Researcher: The target is a bacterial sugar ABC transporter ATP-binding protein: MNDTSDANELNAQSDEAPAPRAEESGAESSEPPVLEVRGLGRRFGSVLALEDVNVSLHAGEVTCVVGDNGAGKSVFIKMLCGLIAPSSGEILLDGDPTEFSSPRQARSQGIVAVYQDLALAPLMSLWRNFFMGAEPVKGWGIFQRFDVAFAKQAMQAELEKLGVDLGDPDRAAHTLSGGERQGLAIARALYYGARVLILDEPTSALGVRQSGAVLRLIRRAAQRGTAVVLVTPKPQHAFWVGDRFLVFQRGRLVEDRKSETLTLESLSYLMAGGTEVEELETAIATA

The starting design is an 83-residue minibinder: MFIVDDEVLDEMLEQFESIVEYADLPEEKLKKFKEIIEKLREVVKKLEKDPNNEKLRDEYWDLLMEALLLYQETYREYEKKQQ

Predicted complex (target, then binder):
């Protein structure tokens, strides 16, 4: 027990999962959405990967995207972040129809995806990694004279706003745990202007304690006004932080549910494709 | 002044070079990384003169991300060889 590196794992309160939020969510439906998709579809040759998807994403809300592999989740996320153009339908940002020609264009509009392949320089310090990917925004740049002490303080202040403590800003990035790396990447995205934060399986390969820390960070990001899109195969993680659940099956959005209408059991059932099983059972029974 | 200047780019290249040499990784990785770093130096110089140029800012970001992803991938290969 034993060294300061264990104490430096941020947001780690032993064994504490975020509280269930079924009663706390769902209040934001009356506000205008940050991002909206209408009739969104994508075709790859003869394969219709997504069809007629209609979704609104709201600031301050964690929206979980769930479904079986091949259900369309990845295609949907890729269209939101500008990796793939829609074949049909439209994406609206703050009510304005928009087309993203690249992930960089989507990012410049505040739509940022954080994937498992975080863009970190492993042998460089935390503070360098935090600012190295920074892109100056018009009127708010880092083109001023660089001051190392200021950079370290600024990073620590921003991490503190999110409840994240990574310890010595001079430590190399490769020394971070998986959960700490996710925390750094999320904090960096938020510091540099993400309004819509897309998280692709951010707790995969993490133990319970580190997953809890990342899930709490996700809630804090939403509480500060970010629209969070969370993709996870784990029903418990989705249930702990999600305000809404988008269930995809065979390229269609089949459910758009608020957390207060679900239990962990019913969410798990939907995520496992249970409605398809019921349809098959009914068809067999009535034949 | 940009956070990623010649001194930072030199350090990044040195670290990458050491990883490739120590783990006996393919020299093609180092060649590719050097090409990205040199393009990045050029774009940074242009941005110093025209910092609000959106095309140059996009190019800077694209090159930096390409460098960081290759660095991270190569470090993972290095780690595997240390097992």
């Amino acid at each position: 027990m034993n060294d300061t590196s264990d104490a430096n794992e941020l947001n780690a309160q032993s064994d504490e999962a975020p509280a269930p939020r079924a009663e706390e969510s769902g209040a934001e439906s009356s506000e205008p959405p940050v991002l909206e998709v209408r009739g969104l579809g994508r075709r790859f040759g003869s394969v219709l990967a997504l069809e007629d998807v209609n979704v609104s994403l709201h600031a301050g809300e964690v929206t979980c995207v769930v479904g079986d592999n091949g259900a369309g989740k990845s295609v949907f996320i890729k269209m939101l972040c500008g990796l793939i153009a829609p074949s049909s339908g439209e994406i609206l940002l703050d009510g304005d129809p928009t087309e993203f020609s690249s992930p960089r264009q989507a990012r410049s509009q505040g739509i940022v995806a954080v994937y498992q392949d975080l863009a970190l320089a492993p042998l460089m310090s935390l503070w360098r990694n935090f600012f190295m990917g920074a892109e100056p925004v018009k009127g708010w740049g880092i083109f001023q004279r660089f001051d190392v002490a200021f950079a370290k303080q600024a990073m620590q202040a921003e991490l503190e706003k999110l409840g994240v403590d990574l310890g010595d800003p001079d430590r190399a990035a490769h020394t971070l745990s998986g959960g700490e790396r996710q925390g750094l990447a999320i904090a960096r995205a938020l510091y540099y202007g993400a309004r819509v934060l897309i998280l692709d399986e951010p707790t995969s390969a993490l133990g319970v304690r580190q997953s809890g820390a990342v899930l709490r960070l996700i809630r804090r990001a939403a509480q500060r006004g970010t629209a969070v899109v969370l993709v996870t195969p784990k029903p418990q993680h989705a249930f702990w932080v999600g305000d809404r659940f988008l269930v995809f099956q065979r390229g269609r959005l089949v459910e758009d549910r608020k957390s207060e209408t679900l239990t962990l059991e019913s969410l798990s059932y939907l995520m496992a494709g249970g409605t398809e099983v019921e349809e098959l059972e009914t068809a067999i029974a009535t034949a | 002044m940009f956070i990623v200047d010649d001194e930072v780019l030199d350090e990044m290249l040195e670290q990458f070079e050491s990883i490739v040499e120590y783990a006996d990784l393919p020299e093609e990785k180092l060649k590719k990384f050097k090409e990205i770093i040199e393009k990045l130096r050029e774009v940074v110089k242009k941005l110093e003169k025209d910092p609000n140029n959106e095309k140059l800012r996009d190019e800077y970001w694209d090159l930096l991300m390409e460098a960081l992803l290759l660095y991270q991938e190569t470090y993972r290969e290095y780690e595997k060889k240390q097992q």

How does it sit?

Modeller: Its first and third helices and its N-terminal loop meet the target, chiefly along loops spanning D117 to M124 and around M132. The binder's M12, L64 and L68 gather around M132, while E11 and R76 form salt bridges with R128 and D117. Here, residues numbered above 100 always belong to the target. All structures and binding changes we discuss come from computer predictions, with nothing measured in a lab.

Researcher: What does the first round, Y75->T in helix 3, do?

Modeller: It is predicted to weaken binding greatly. Tyrosine lies against P122, L123 and H174 and hydrogen-bonds to H174, whereas threonine reaches only P122. The short side chain probably cannot span this patch.

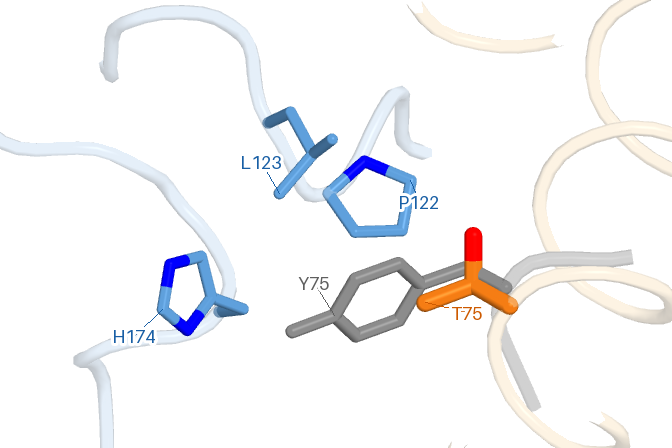
Y75->T beside P122, L123 and H174, with the old side chain gray, the new one orange and target residues blue. Throughout, dashed lines are the polar contacts of just the one model drawn; only those that persist from model to model count as bonds in the text.

Researcher: And V8->S, in helix 1?

Modeller: That is predicted to impair binding. Valine only grazes M124 and R128. Serine hydrogen-bonds to R128, and the binder's D5 and E7 gain salt bridges to it too. These gains leave the result unexplained, and show that extra polar contacts need not improve a prediction.

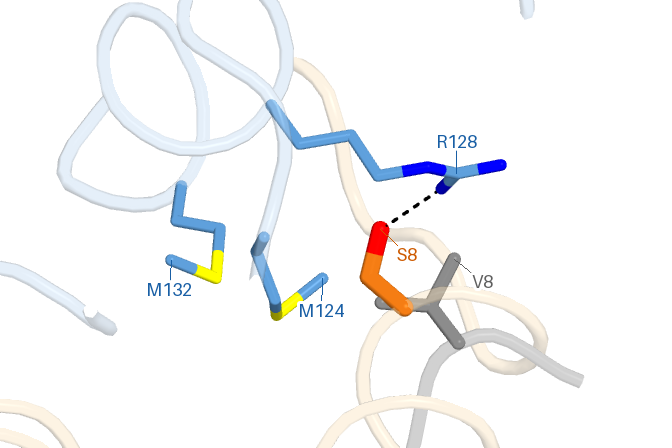
V8->S with the target's M124, R128 and M132.

Researcher: What about Q15->V, further along that helix?

Modeller: It is predicted to be strongly deleterious. Glutamine rests against L123, but the valine variant cannot be placed reliably on the target. Valine is shorter and less suited to a helix, and either could matter.

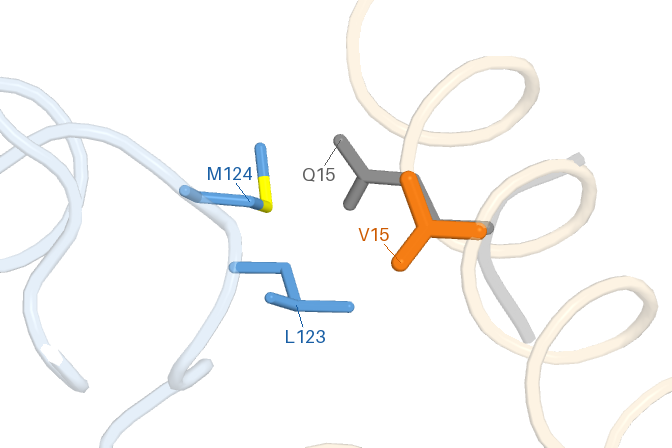
Q15->V near the target's L123 and M124.

Researcher: How does I3->F in the N-terminal loop fare?

Modeller: It is predicted to be neutral. Isoleucine touches F131 and F146, while phenylalanine finds no lasting partner, suggesting that those contacts contribute little. The starting design remains the best design so far.

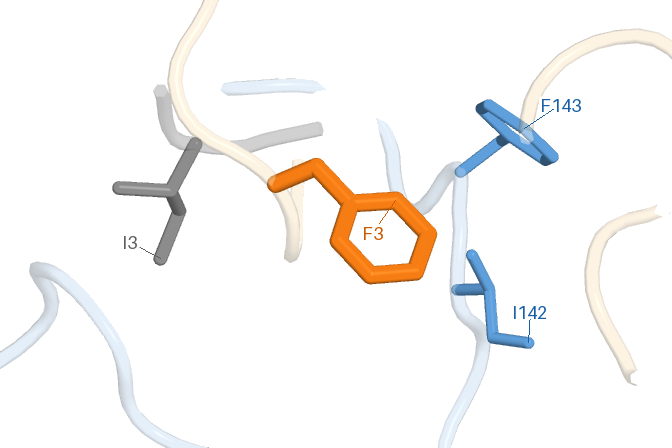
I3->F near the target's I142 and F143, with the old binder laid onto the new pose.

Researcher: Next is L64->M/Q72->N, both in helix 3.

Modeller: The pair is predicted to strengthen binding, and both are carried forward. Methionine keeps leucine's contact with M132. Glutamine hydrogen-bonds to the backbone of L118 and L120, and the shorter asparagine only to that of L118. The binder shifts: F2 meets A134, and D5 gains a salt bridge to R128 and a backbone hydrogen bond with G133, while Y75 loses its hydrogen bond to H174. The new seating may explain the gain, but neither substitution can be credited alone.

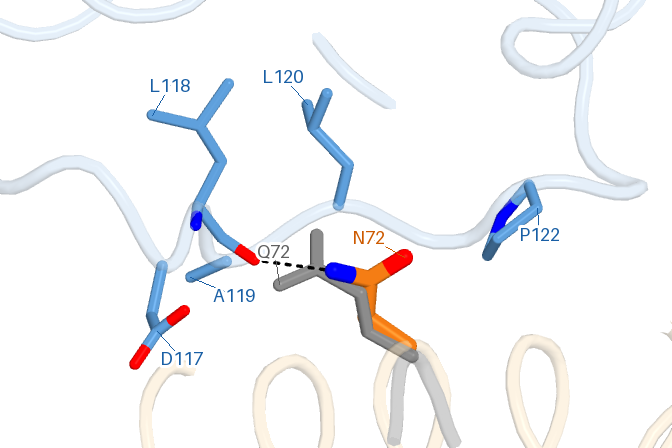
Q72->N with the target's D117, L118, A119, L120 and P122.

Researcher: What happens with L68->N, in the same helix?

Modeller: It is predicted to destabilize the complex severely. Leucine nestles among A119, L120, A121 and M132, and with asparagine no dependable binding arrangement emerges. A polar amide probably gives up water in this nonpolar patch without finding hydrogen bonds to compensate.

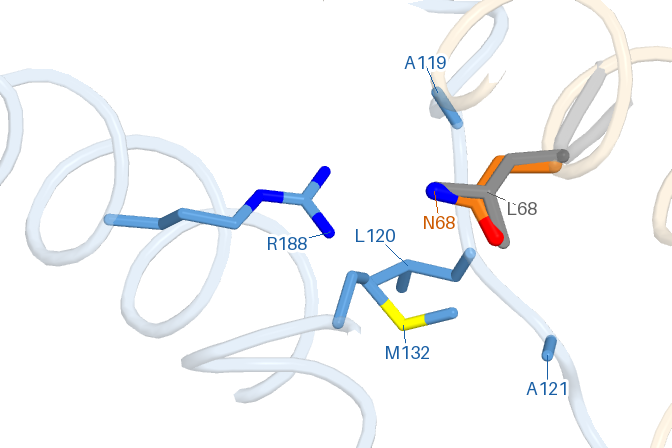
L68->N with the target's A119, L120, A121, M132 and R188, the variant laid onto the earlier design's pose.

Researcher: And M12->F, in helix 1?

Modeller: This substitution is predicted to impair binding sharply. Phenylalanine keeps methionine's contacts with M124 and M132 and adds A121, but the binder moves. D58 gains a salt bridge to R104, while F2 leaves A134 and D5 loses its links to R128 and G133. The rigid ring may force a poorer seating where flexible methionine adapts.

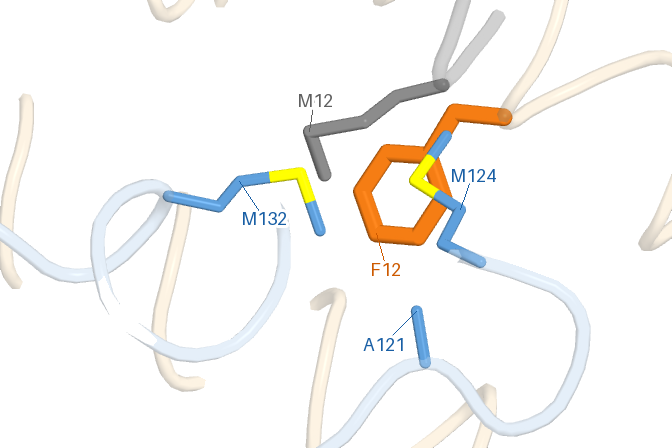
M12->F among the target's A121, M124 and M132.

Researcher: What does I3->F/V8->W give?

Modeller: Together they are predicted to weaken binding. Position 3 touches F146 either way. V8 now lies against R128, M132 and G133, and tryptophan adds M124, but D5 loses its backbone hydrogen bond with G133. Since I3->F was predicted to be neutral on the starting design, crowding by tryptophan is the likelier cause, though this round does not isolate it.

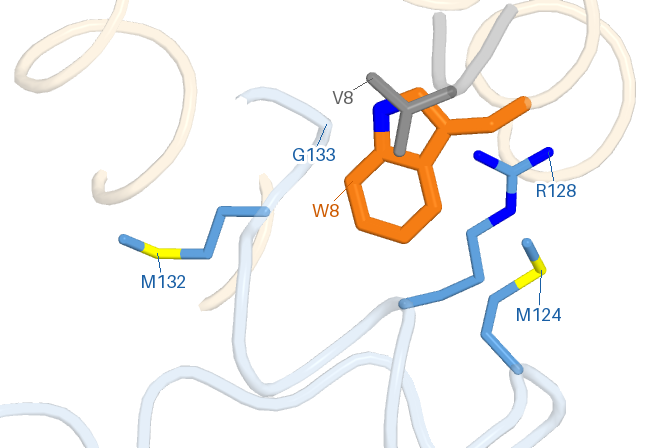
V8->W with the target's M124, R128, M132 and G133.

Researcher: How about E7->D, in helix 1?

Modeller: It is predicted to leave binding essentially unchanged, and is not kept. Glutamate forms a salt bridge with R128, which the shorter aspartate hardly reaches. D5 and E11 also pair with that arginine, so this bridge may be redundant.

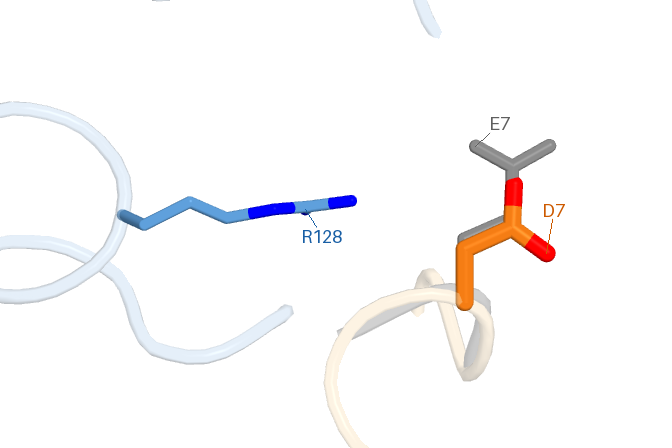
E7->D beside the target's R128.

Researcher: And V4->S/E11->D, in the loop and helix 1?

Modeller: That combination is predicted to be deleterious. V4 lies against G133, whereas serine just brushes Q144. Aspartate keeps E11's salt bridge with R128 but loses its contact with M124. The binder shifts, F2 trades A134 for F146 and D147, and D5 parts from R128. Both substitutions remove nonpolar surface, so either could be responsible.

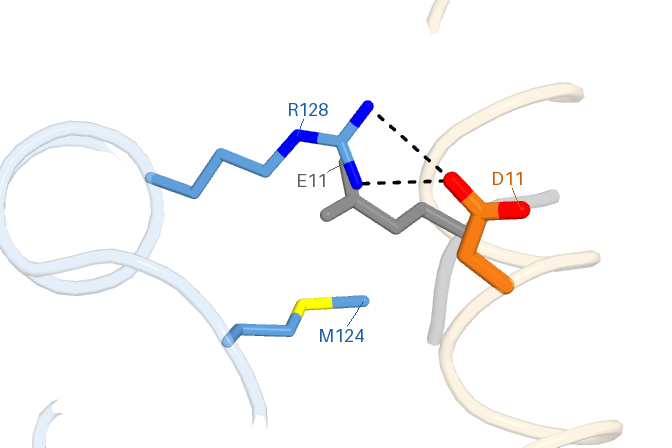
E11->D with the target's M124 and R128.

Researcher: What does W61->L do in helix 3?

Modeller: It is predicted to stabilize the complex, and joins L64->M/Q72->N in the best design so far. Tryptophan touches M132, A134 and Y192 at this stage. Leucine keeps only Y192, while the binder's M65 gains a contact with A119. A smaller nonpolar side chain may let the helix settle more comfortably, although the contacts alone do not establish that.

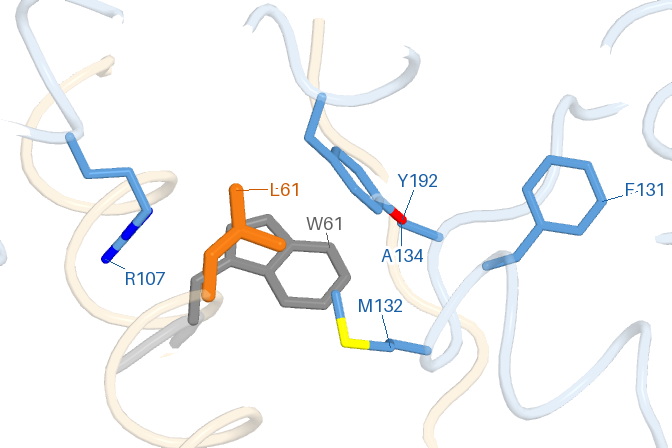
W61->L with the target's R107, F131, M132, A134 and Y192.

Researcher: What about V8->Y/Y75->H, one in each contacting helix?

Modeller: The pair is predicted to destabilize the complex greatly. Beforehand, V8 touches R128 and G133, and Y75 covers P122, L123 and H174. Afterwards, the binder's placement is too uncertain to assign contacts. Extra bulk at 8 and shorter reach at 75 both echo earlier setbacks, but their effects cannot be separated here.

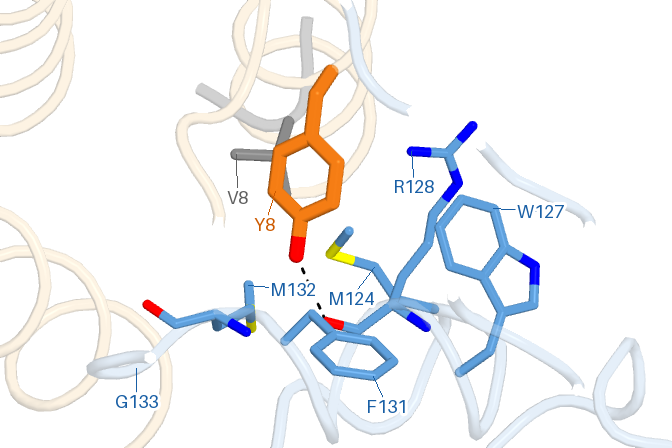
V8->Y near the target's M124, W127, R128, F131, M132 and G133.

Researcher: And L61->E/N72->W, both in helix 3?

Modeller: They are predicted to weaken binding by a wide margin. Position 61 leaves Y192, as glutamate meets R104 and forms a salt bridge with R107. Tryptophan at 72 lies against L120, P122 and R181 but lacks asparagine's hydrogen bond to the L118 backbone. The binder shifts, and D5 loses R128 and G133. The new contacts seem a poor exchange, whichever substitution is more to blame.

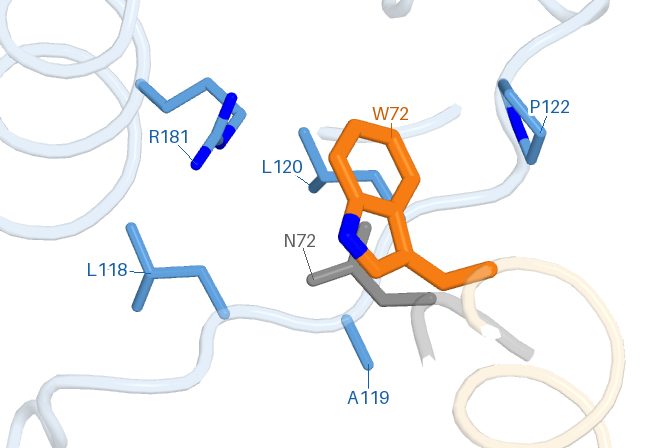
N72->W with the target's L118, A119, L120, P122 and R181.

Researcher: How does I3->V/E59->G, in the loop and helix 3, turn out?

Modeller: It is predicted to be highly deleterious. I3 touches V137 and F146, while valine only skims V137. E59 rests on R104, and glycine holds no consistent contact. The binder moves, again breaking D5's links to R128 and G133. Glycine tends to loosen helices and position 3 tolerated phenylalanine, so E59->G is the stronger suspect, though it is not tried alone.

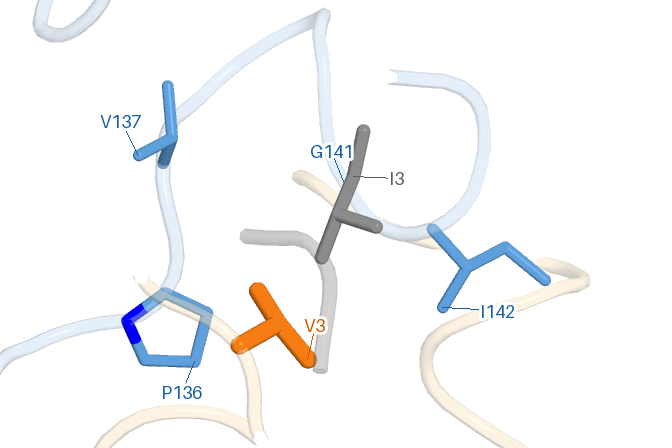
I3->V near the target's P136, V137, G141 and I142, with the old binder laid onto the new pose.

Researcher: What about I3->L by itself?

Modeller: Binding is predicted to stay about the same, so isoleucine remains. Leucine keeps the contact with V137 and drops F146, again suggesting that the exact shape of this nonpolar side chain matters little.

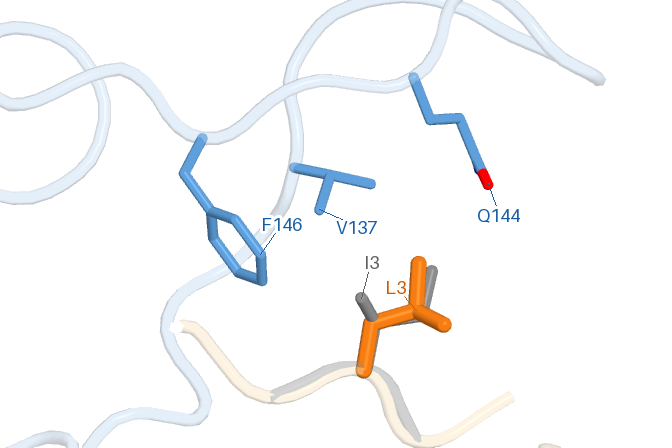
I3->L with the target's V137, Q144 and F146.

Researcher: And D5->V, in the same loop?

Modeller: It is predicted to impair binding severely. Aspartate pairs with R128, touches F146 and makes a backbone hydrogen bond with G133, despite sitting near the like-charged E135. Valine has no stable target contact. V4 and V8 pick up F146, but F2 and I3 lose their partners. The aspartate probably anchors the whole loop.

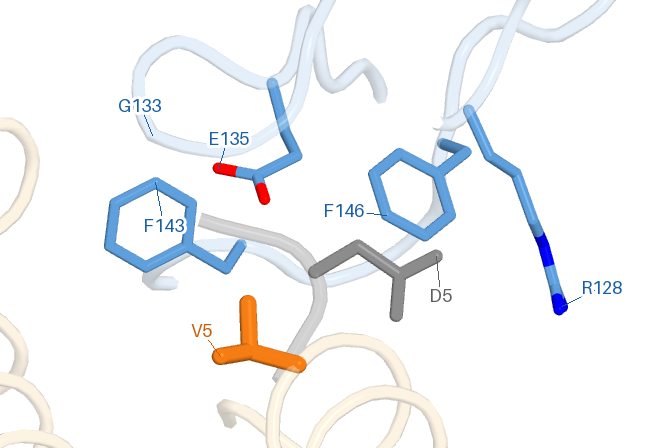
D5->V with the target's R128, G133, E135, F143 and F146.

Researcher: Which design comes out best overall?

Modeller: The one carrying W61->L/L64->M/Q72->N. It is predicted to bind far more strongly than the start, with a confidently modelled interface.

Its sequence is: MFIVDDEVLDEMLEQFESIVEYADLPEEKLKKFKEIIEKLREVVKKLEKDPNNEKLRDEYLDLMMEALLLYNETYREYEKKQQ

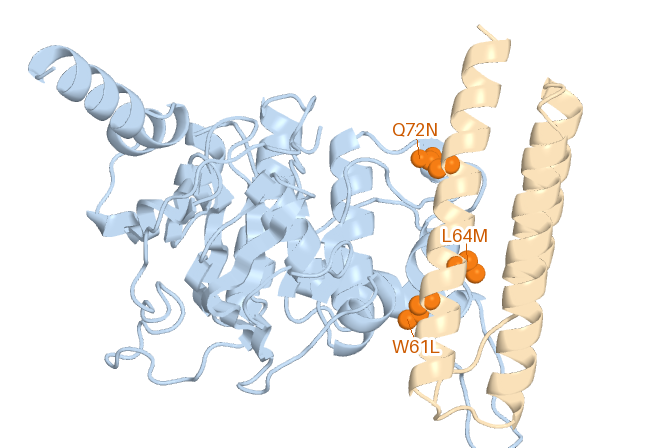
The whole final complex, with the target pale blue, the binder pale orange and side chains that differ from the start as orange spheres.

Researcher: So what does this target want from a binder?

Modeller: The predictions favor a nonpolar center of moderately sized side chains: leucine at 68 against A119 to A121 and M132, flexible methionine at 12 against M124, and leucine rather than tryptophan at 61 against Y192. Methionine at 64 on M132 and asparagine at 72 on the L118 backbone are supported as a pair. Around that center, they favor tyrosine at 75 spanning P122, L123 and H174, glutamine at 15 beside L123, compact valine at 8, and aspartate at 5 facing R128. The best design also pairs E11 with R128, D62 with R104 and R107, and R76 with D117, though none of these is tested alone. Positions 3 and 7 tolerate similar side chains.

The predictions argue against a polar residue at 68, shortening 15 or 75, removing the acid at 5, and placing a ring at 12, or probably at 8. Added contacts are no guarantee: several variants that gain them while dislodging D5 from R128 or G133 are predicted to bind more weakly.